The target is Elongation factor Ts, from Bacteria, and the binder is a three-helix minibinder.

Target sequence: MVKELRERTQAGMLDCKKALKETDGDMDKAIAFLRKKGLSKAAKKAGRAATEGAVVSYIHGGRVGVLLEVNCETDFAAKNDAFQEFCRDIALQIAAMNPAAVRREEMDSEAVEKERAILREKALNDGKPEKIVDRIVDGQINKFYSENVLLEQKFVKADKKTVEEVLKETVATIGENVQIRRFTRYELGDGLEKKEENFAEEVAKQIANA

Starting design, the first running best: QNYDSSSEENAEDLFFLLARLIRVYKKSKNKDERKRLLELMEEVMEKLKKSANENEEVQKILKYAQRRLKDIKQ

Modelled complex:
Amino acid sequence: MVKELRERTQAGMLDCKKALKETDGDMDKAIAFLRKKGLSKAAKKAGRAATEGAVVSYIHGGRVGVLLEVNCETDFAAKNDAFQEFCRDIALQIAAMNPAAVRREEMDSEAVEKERAILREKALNDGKPEKIVDRIVDGQINKFYSENVLLEQKFVKADKKTVEEVLKETVATIGENVQIRRFTRYELGDGLEKKEENFAEEVAKQIANA
Amino acid sequence: QNYDSSSEENAEDLFFLLARLIRVYKKSKNKDERKRLLELMEEVMEKLKKSANENEEVQKILKYAQRRLKDIKQ
Repeated sequence: MVKELRERTQAGMLDCKKALKETDGDMDKAIAFLRKKGLSKAAKKAGRAATEGAVVSYIHGGRVGVLLEVNCETDFAAKNDAFQEFCRDIALQIAAMNPAAVRREEMDSEAVEKERAILREKALNDGKPEKIVDRIVDGQINKFYSENVLLEQKFVKADKKTVEEVLKETVATIGENVQIRRFTRYELGDGLEKKEENFAEEVAKQIANA
Repeated sequence: QNYDSSSEENAEDLFFLLARLIRVYKKSKNKDERKRLLELMEEVMEKLKKSANENEEVQKILKYAQRRLKDIKQ
């Protein structure tokens, strides 16, 4: 029981023994005791034993599909309502906002370079002095990151918070390291060439039916 | 699960339509098309406002949508 409690909570061995002693060997009460005492380790150390979690899916209207992996430290946390709600909300965020990567470091460097070049040409064509163009582009590239990096996006269900801020709140609530590991998003027709005919009419019909 | 799942599902549908409209608007160079897309965005916002009156989760979606629309009009 002590070994199992330690594996579930990542608390120290002595703390697990104390928790089981205080709760008469009741595993669920021992887990709650450790959480109340603040003895579960939050992962200040990235990558520590965060191999549990969930794979979740989200399909919107047969048009958009998302698969998402979110990790935590224990299977107990993975079953927590706050964790499950977070996973669903992140899958919705991905479906709606189409991020390119979870974190800035994972952005395709060619895509970032192309965006910088576009922004530079636009600034020069707008008549901006070459001396200040790079500073303008640096500021504008941060907006590009804020739109395309999941963790830096504004969270749909919390107007003034980023996804990263909501993740940190979830970590605080659960008391474990929680990491958004990866996602895949499909949207019907992506990568296919389509005429733009009737887009506005198609959307107008969907609005009317909504 | 929510008490009024049809209202939240409807708000999510409207928000996805808004997201599509914004993406096409950002790529469009045609003034008439951009004007039409903005009109559709306003229609979506009207429906979201009606849905938000009685649902706190929809109110969160509406606030995000309002901020998003303000940003693209700049």

Every structure and every change in binding described here is computed; none has been measured.

## Variant 1: positions 60 and 67

This variant puts leucine in place of Lys60 and asparagine in place of Arg67, both on the binder's third helix. In the starting design, Lys60 only grazes the target's Val156 and Lys157. Arg67 forms a salt bridge with the target's Asp159, though it also sits near the like-charged Lys160.

Relative to the running best, the pair of changes is predicted to bind about the same, so the starting design stays. Leu60 now rests against Lys157, while Asn67 has no steady contact. Elsewhere, the binder's Lys63 picks up a salt bridge with Asp159, which may help make up for the one lost.

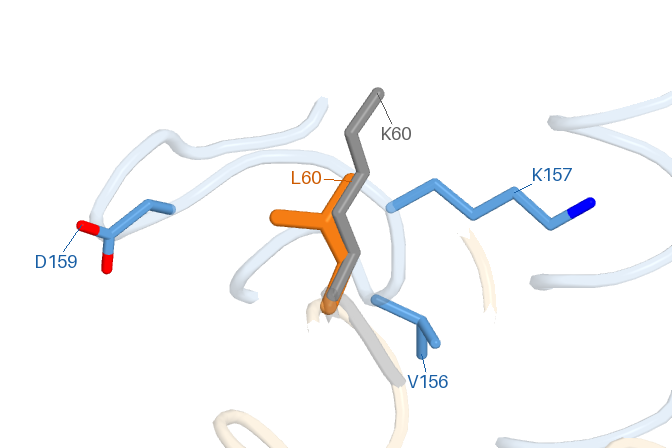
Leucine in place of Lys60, with the old side chain in gray, the new one in orange and the target's Val156, Lys157 and Asp159 in blue. The close-ups each come from a single predicted structure, whose polar contacts are dashed; the text follows the consensus of the predictions, so the two can differ.

## Variant 2: position 16

Here aspartate takes the place of Phe16, in the middle of the binder's first helix. Phe16 lies against the target's Tyr58, His60, Leu92, Ala95 and Ala96, a largely hydrophobic patch.

The binder with aspartate at 16 is predicted to underperform the running best by a wide margin, and it is not carried forward. The model no longer places the binder reliably, so no new contacts can be read from it. A likely reason is that a small, charged side chain is a poor substitute for a large aromatic one on a greasy surface.

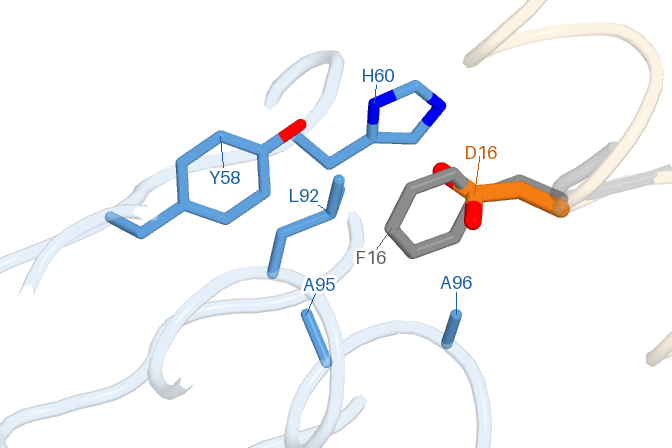
Aspartate in place of Phe16, laid onto the earlier design's pose, near the target's Tyr58, His60, Leu92, Ala95 and Ala96.

## Variant 3: positions 33 and 36

Two changes fall on the second helix: asparagine in place of Glu33 and methionine in place of Arg36. Glu33 lightly touches the target's Glu196, a residue of the same charge. Arg36 skims the target's Ala200 and Ala204.

If we introduce both changes, what we can expect to see is roughly steady binding, and the starting design remains the running best. Asn33 now hydrogen-bonds to Glu196, and Met36 settles against Ala200. These contacts look reasonable on paper, yet they bring no predicted gain, and the contacts do not explain why.

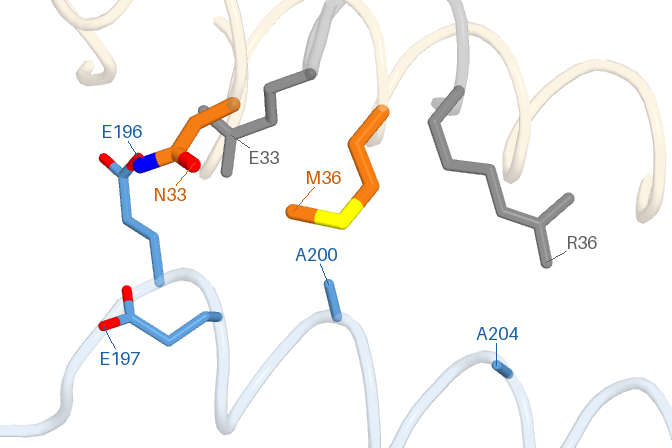
Asparagine in place of Glu33 and methionine in place of Arg36, near the target's Glu196, Glu197, Ala200 and Ala204.

## Variant 4: position 63

Valine replaces Lys63 on the third helix. In the running best, Lys63 has no steady contact with the target.

In this binder, valine in place of Lys63 is not expected to alter binding noticeably, so the lysine stays. Val63 just reaches the target's Asp159, and the binder's Tyr64 now leans on that same aspartate. With so little contact at position 63 before the change, there was probably little to lose.

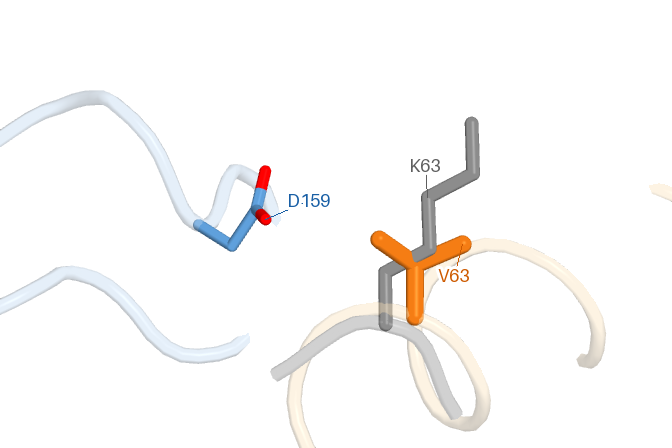
Valine in place of Lys63, near the target's Asp159.

## Variant 5: positions 16 and 17

This variant makes two neighboring changes on the first helix: serine in place of Phe16 and isoleucine in place of Leu17. Phe16 covers the patch formed by the target's Tyr58, His60, Leu92, Ala95 and Ala96. Leu17 lies against the target's Gln206 and Ile207.

Benchmarked against the running best, the double variant ranks lower for predicted binding, and neither change is kept. Again the model gives no trustworthy placement, so the new side chains cannot be assigned contacts. Serine is small and polar, which probably suits the hydrophobic patch badly, but the pair does not show how much isoleucine contributes.

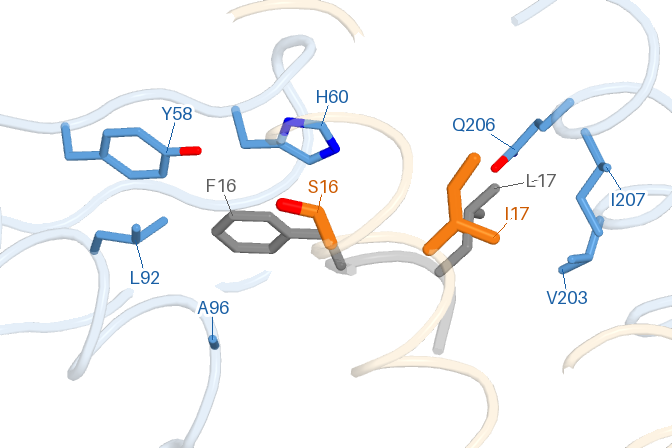
Serine in place of Phe16 and isoleucine in place of Leu17, near the target's Tyr58, His60, Leu92, Ala96, Val203, Gln206 and Ile207.

## Variant 6: glycine at position 67

Now glycine alone replaces Arg67, removing the whole side chain. Arg67 has its salt bridge with the target's Asp159 and its like-charged neighbor, the target's Lys160.

Relative to the running best, glycine in place of Arg67 is predicted to bind about the same, and the arginine is retained. Gly67 makes no steady contact. One plausible reading is that the attraction to Asp159 is largely offset by the repulsion from Lys160.

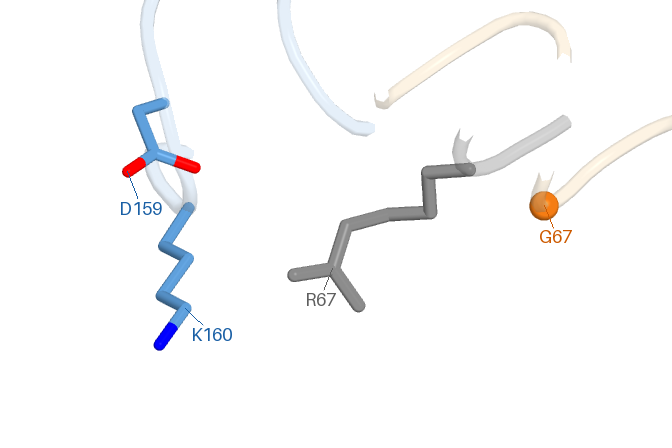
Glycine in place of Arg67, near the target's Asp159 and Lys160.

## Variant 7: position 43

Histidine takes the place of Glu43 on the second helix, where the glutamate merely brushes the target's Ile207.

The binder with histidine at 43 is predicted to match the running best closely, so Glu43 stays. His43 lies more firmly against Ile207, and the binder's Leu17 and Leu40 both come to rest on the target's Val203. The added contact does not translate into a predicted gain, perhaps because this position matters little.

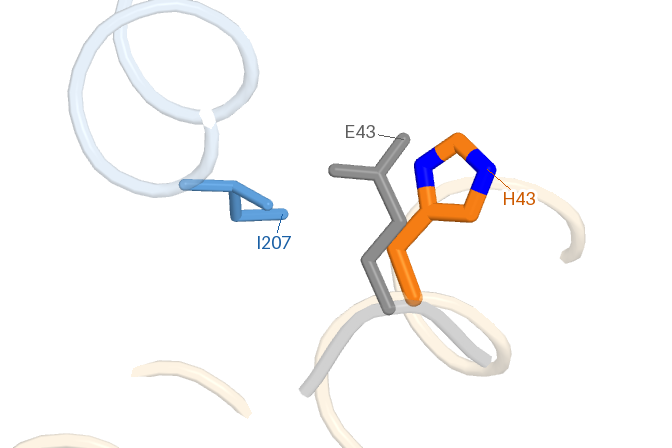
Histidine in place of Glu43, near the target's Ile207.

## Variant 8: positions 32 and 73

Two conservative changes come together: glutamate in place of Asp32 on the second helix and arginine in place of Lys73 near the end of the third. Neither original residue has a steady contact with the target.

If we introduce this pair, what the prediction shows is nearly steady binding, and the running best is unchanged. The new residues make no steady contact either. Each change keeps the charge of the residue it replaces and sits away from the interface, so a small effect is unsurprising.

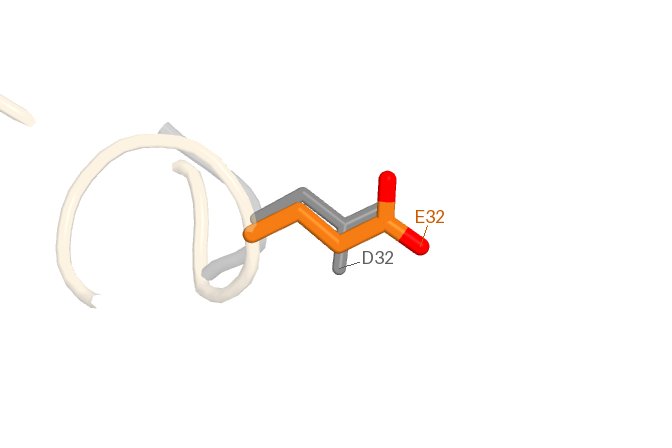
Glutamate in place of Asp32, with no target residue close enough to be drawn.

## Variant 9: histidine at position 67

Position 67 returns, this time with histidine in place of Arg67. The starting point is still the arginine's salt bridge with the target's Asp159, beside the target's Lys160.

In this binder, histidine in place of Arg67 is not predicted to alter binding to any clear extent, and it is not adopted. His67 finds no steady contact, and the hydrogen bond between the binder's Asp13 and the target's His60 also disappears. As with glycine, losing the salt bridge seems to cost little, which fits a charge pair weakened by a like-charged neighbor.

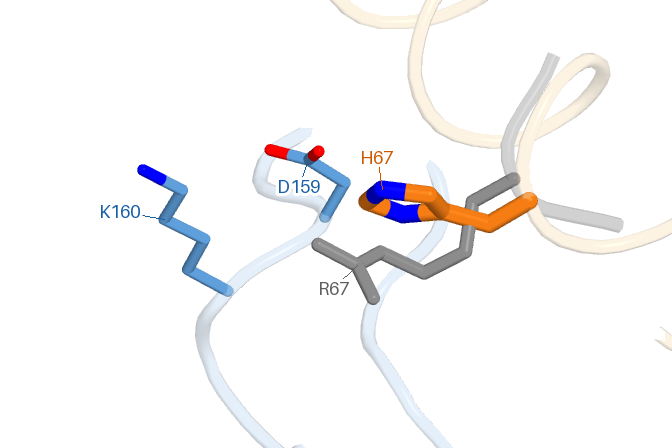
Histidine in place of Arg67, near the target's Asp159 and Lys160.

## Variant 10: valine at position 67

A hydrophobic residue is next at this position: valine in place of Arg67. The arginine's contacts are the same as before, a salt bridge with the target's Asp159 and an unfavorable closeness to its Lys160.

Benchmarked against the running best, the valine variant ranks about equally for predicted binding, so Arg67 remains. Val67 just touches Asp159. The binder's Phe15 loses its packing on the target's Val156, and Tyr64 loses its packing on Phe155. Polar, absent or greasy, the side chain here appears to make little difference.

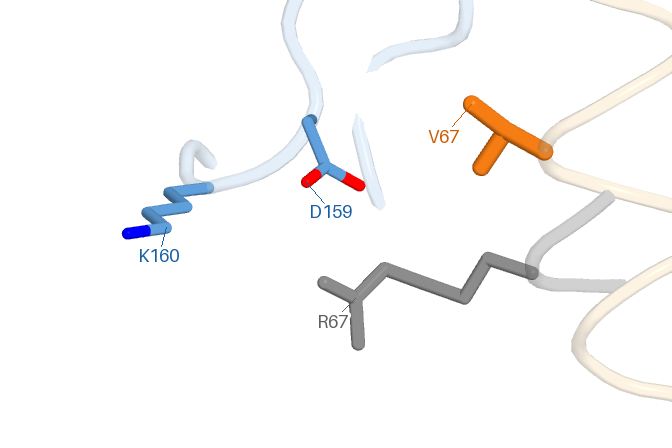
Valine in place of Arg67, near the target's Asp159 and Lys160.

## Variant 11: position 19

Methionine replaces Ala19 on the first helix. The alanine is small and only skims the target's Ala96.

Relative to the running best, methionine in place of Ala19 is predicted to bind better, and this variant becomes the new running best. Met19 reaches the target's Met97 and packs on it. Nearby, the binder's Leu17 and Leu40 gain packing on the target's Val203, and Leu21 gains packing on Phe199. The likely reason is size: a longer hydrophobic side chain covers greasy surface that alanine cannot.

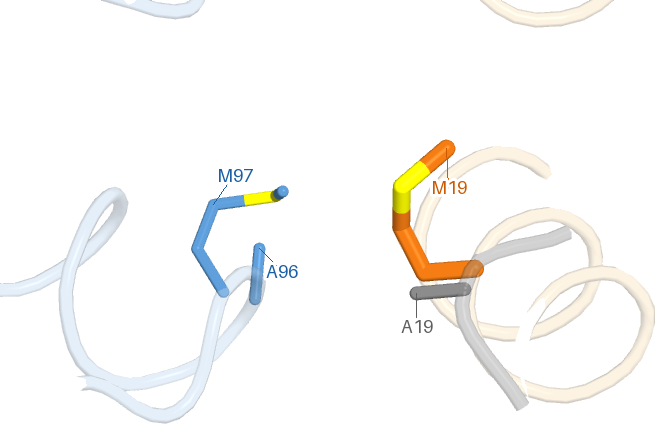
Methionine in place of Ala19, near the target's Ala96 and Met97.

## Variant 12: position 14

With Met19 in place, tyrosine now replaces Leu14, also on the first helix. In the current running best, Leu14 has no steady contact with the target.

The binder with tyrosine at 14 is predicted to outbind the running best by a wide margin, and it takes over that role. Tyr14 itself only lightly touches the target's Ile207 and Ala210. Elsewhere, the binder's Arg20 gains a salt bridge with the target's Glu187 and Ile61 packs on Val156, while Leu40 gives up its packing on Ile207. The larger aromatic ring may help at the edge of the interface, but such light contacts do not fully explain so large a predicted gain.

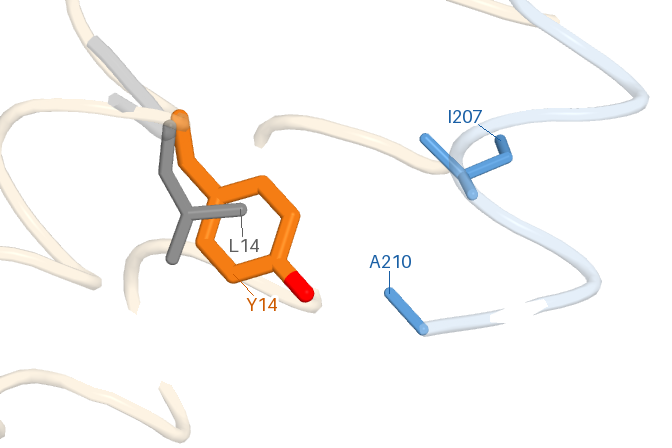
Tyrosine in place of Leu14, near the target's Ile207 and Ala210.

## Variant 13: isoleucine at position 19

The change here is isoleucine in place of Met19, the residue that now packs on the target's Met97.

If we introduce isoleucine, what we can expect to see is much the same binding, so the running best keeps methionine. Ile19 packs on the target's Ala96 and Val156 instead. The binder's Glu12 gains a salt bridge with Lys157 but also comes near the like-charged Asp89. Both side chains are sizeable and hydrophobic, which is probably what this position needs.

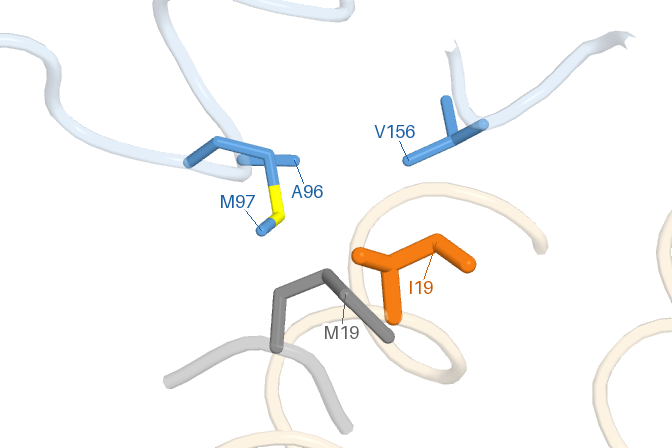
Isoleucine in place of Met19, near the target's Ala96, Met97 and Val156.

## Variant 14: positions 37 and 68

This variant combines valine in place of Leu37, on the second helix, with tyrosine in place of Arg68, on the third. Leu37 lightly touches the target's Phe199 and Ala200, and Arg68 grazes its Met97.

In this binder, the two changes together are predicted to reduce binding severely, and both are dropped. Val37 has no steady contact, and Tyr68 only skims the target's Val156. Farther away, the binder's Arg23 loses its hydrogen bond to the backbone of the target's Ala96, and Ile61 loses its packing on Val156. Those losses may contribute, but the pair leaves open which change is responsible.

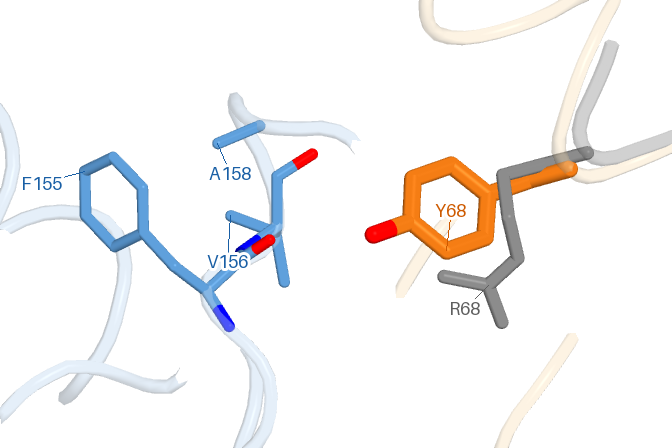
Tyrosine in place of Arg68, with the old binder laid onto the new pose, near the target's Phe155, Val156 and Ala158.

## Variant 15: positions 23 and 63

Histidine replaces Arg23 on the first helix, and threonine replaces Lys63 on the third. Arg23 forms a salt bridge with the target's Glu187, hydrogen-bonds to the backbone of Ala96 and packs on Asn98, despite the like-charged Arg185 nearby. Lys63 barely reaches the target's Asp159.

Benchmarked against the running best, the double variant ranks far lower for predicted binding, and it is set aside. The binder's modelled position shifts, His23 packs on the target's Met97, and Thr63 has no steady contact. Losing the Arg23 salt bridge is a likely factor, although the changes are not separated here.

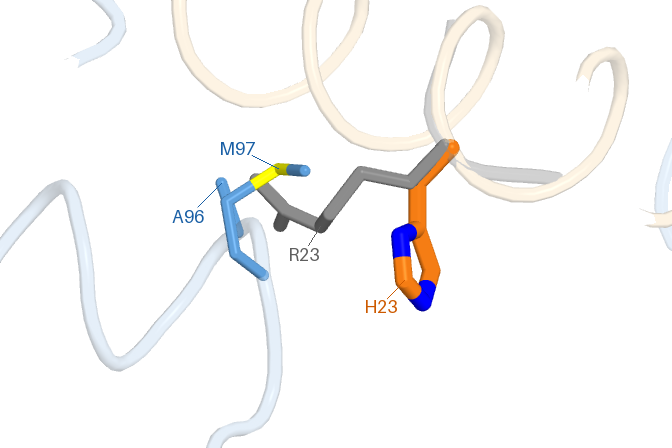
Histidine in place of Arg23, with the old binder laid onto the new pose, near the target's Ala96 and Met97.

## Variant 16: positions 14 and 17

Two first-helix changes come together: valine in place of Tyr14 and tyrosine in place of Leu17. Tyr14 lightly touches the target's Ile207 and Ala210, while Leu17 packs on its Val203.

Relative to the running best, this pair is predicted to bind far worse, so Tyr14 and Leu17 both stay. Val14 has no steady contact. Tyr17 actually gains, packing on the target's His60, Val203 and Gln206 and hydrogen-bonding to Gln206. Meanwhile, the binder's Lys26 loses its salt bridge with the target's Glu147. Loss of the aromatic ring at 14 may matter, but the pair cannot confirm it.

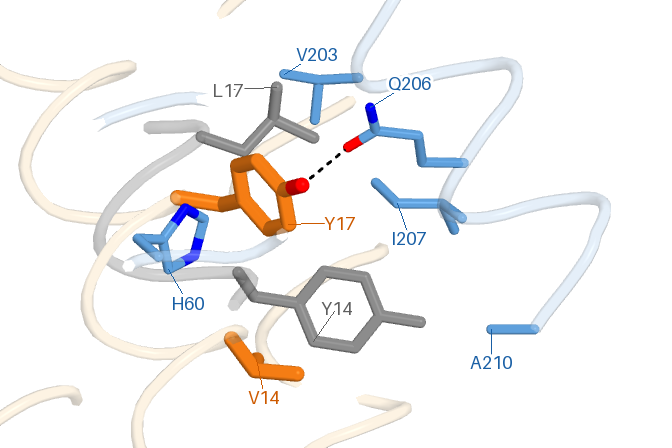
Valine in place of Tyr14 and tyrosine in place of Leu17, near the target's His60, Val203, Gln206, Ile207 and Ala210.

## Variant 17: positions 12 and 64

Leucine replaces Glu12 at the start of the first helix, and phenylalanine replaces Tyr64 on the third. Glu12 lightly touches the target's Tyr58, His60 and Leu92. Tyr64 packs on its Met97, Lys154, Phe155, Val156 and Asp159.

The binder with both changes is predicted to outbind the running best, and it becomes the new one. Leu12 and Phe64 touch the same target residues as their predecessors, while the binder's Ile61 loses its packing on Val156. Both changes make the side chain less polar beside partly hydrophobic surface, which may be the reason, but their separate contributions are unknown.

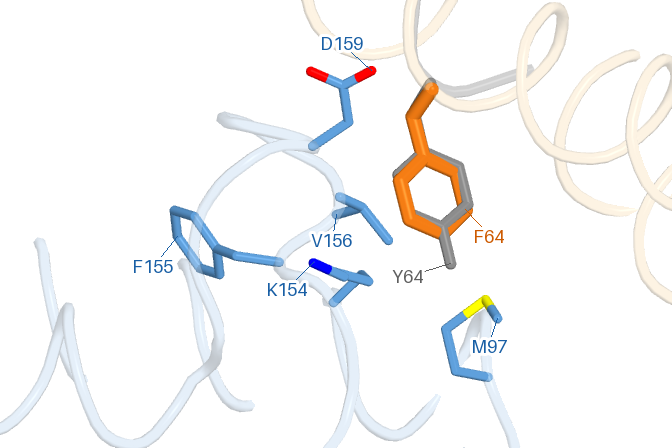
Phenylalanine in place of Tyr64, near the target's Met97, Lys154, Phe155, Val156 and Asp159.

## Variant 18: position 24

Methionine replaces Val24 on the first helix, where the valine packs on the target's Phe199.

If we introduce methionine, what the prediction shows is little change in binding, and Val24 is kept. Met24 packs on Phe199 too, while the binder's Leu40 loses its packing on the target's Val203. One hydrophobic side chain probably does the job of the other.

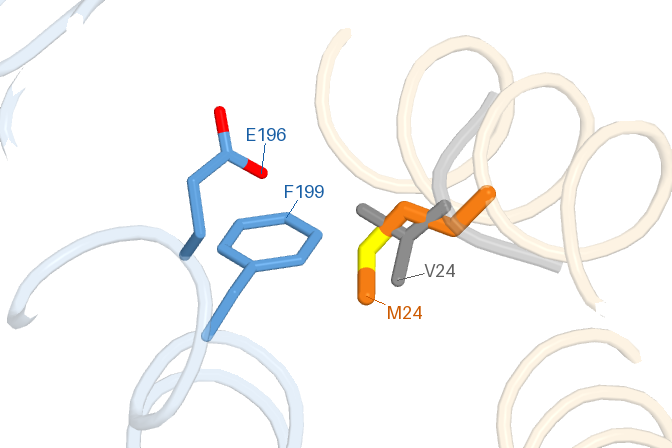
Methionine in place of Val24, near the target's Glu196 and Phe199.

## The overall best

The overall best is the binder from variant 17, which carries Leu12, Tyr14, Met19 and Phe64. It is predicted to bind far better than the starting design.

Final design: QNYDSSSEENALDYFFLLMRLIRVYKKSKNKDERKRLLELMEEVMEKLKKSANENEEVQKILKFAQRRLKDIKQ

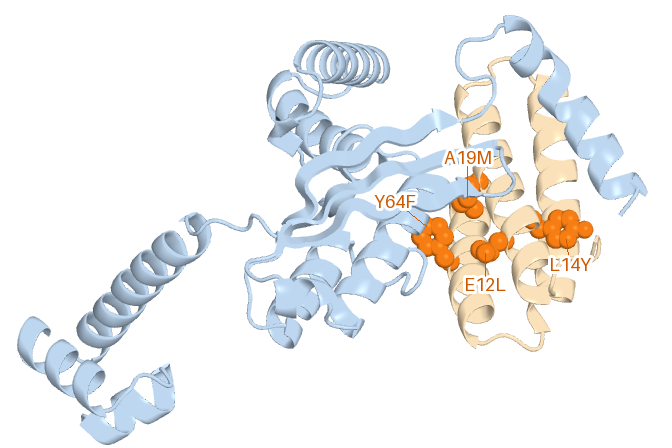
The whole final complex, with the target in pale blue, the binder in pale orange and the side chains that differ from the start as orange spheres.

## What this target wants from a binder

The predictions favor a first helix that presents a hydrophobic face. Position 16 calls for a large aromatic residue against the target's Tyr58, His60, Leu92, Ala95 and Ala96. Aspartate there is strongly disfavored, and serine also fares badly, though it was tried only alongside a change at 17. Position 19 favors a sizeable hydrophobic residue near Ala96 and Met97: methionine improves on alanine in the predictions, and isoleucine does about as well as methionine. At 24, valine and methionine appear to serve equally against Phe199.

Tyrosine is strongly favored over leucine at 14, even though its contacts are light. Position 23 seems to want arginine, which can pair with the target's Glu187, but the evidence against histidine comes from a double change. Leucine at 12 and phenylalanine at 64 are favored as a pair. Leu17 and Leu37 are best kept for now, since the predicted losses seen when they change always came with another edit.

Other places look forgiving. Asparagine, glycine, histidine and valine at 67 all leave predicted binding about the same, though asparagine was tried only alongside a change at 60, so the salt bridge with Asp159 does not appear essential. Valine at 63 and histidine at 43 also change little. The main things to avoid are polar or charged replacements in the hydrophobic patch around position 16, and the assumption that every added contact will improve predicted binding.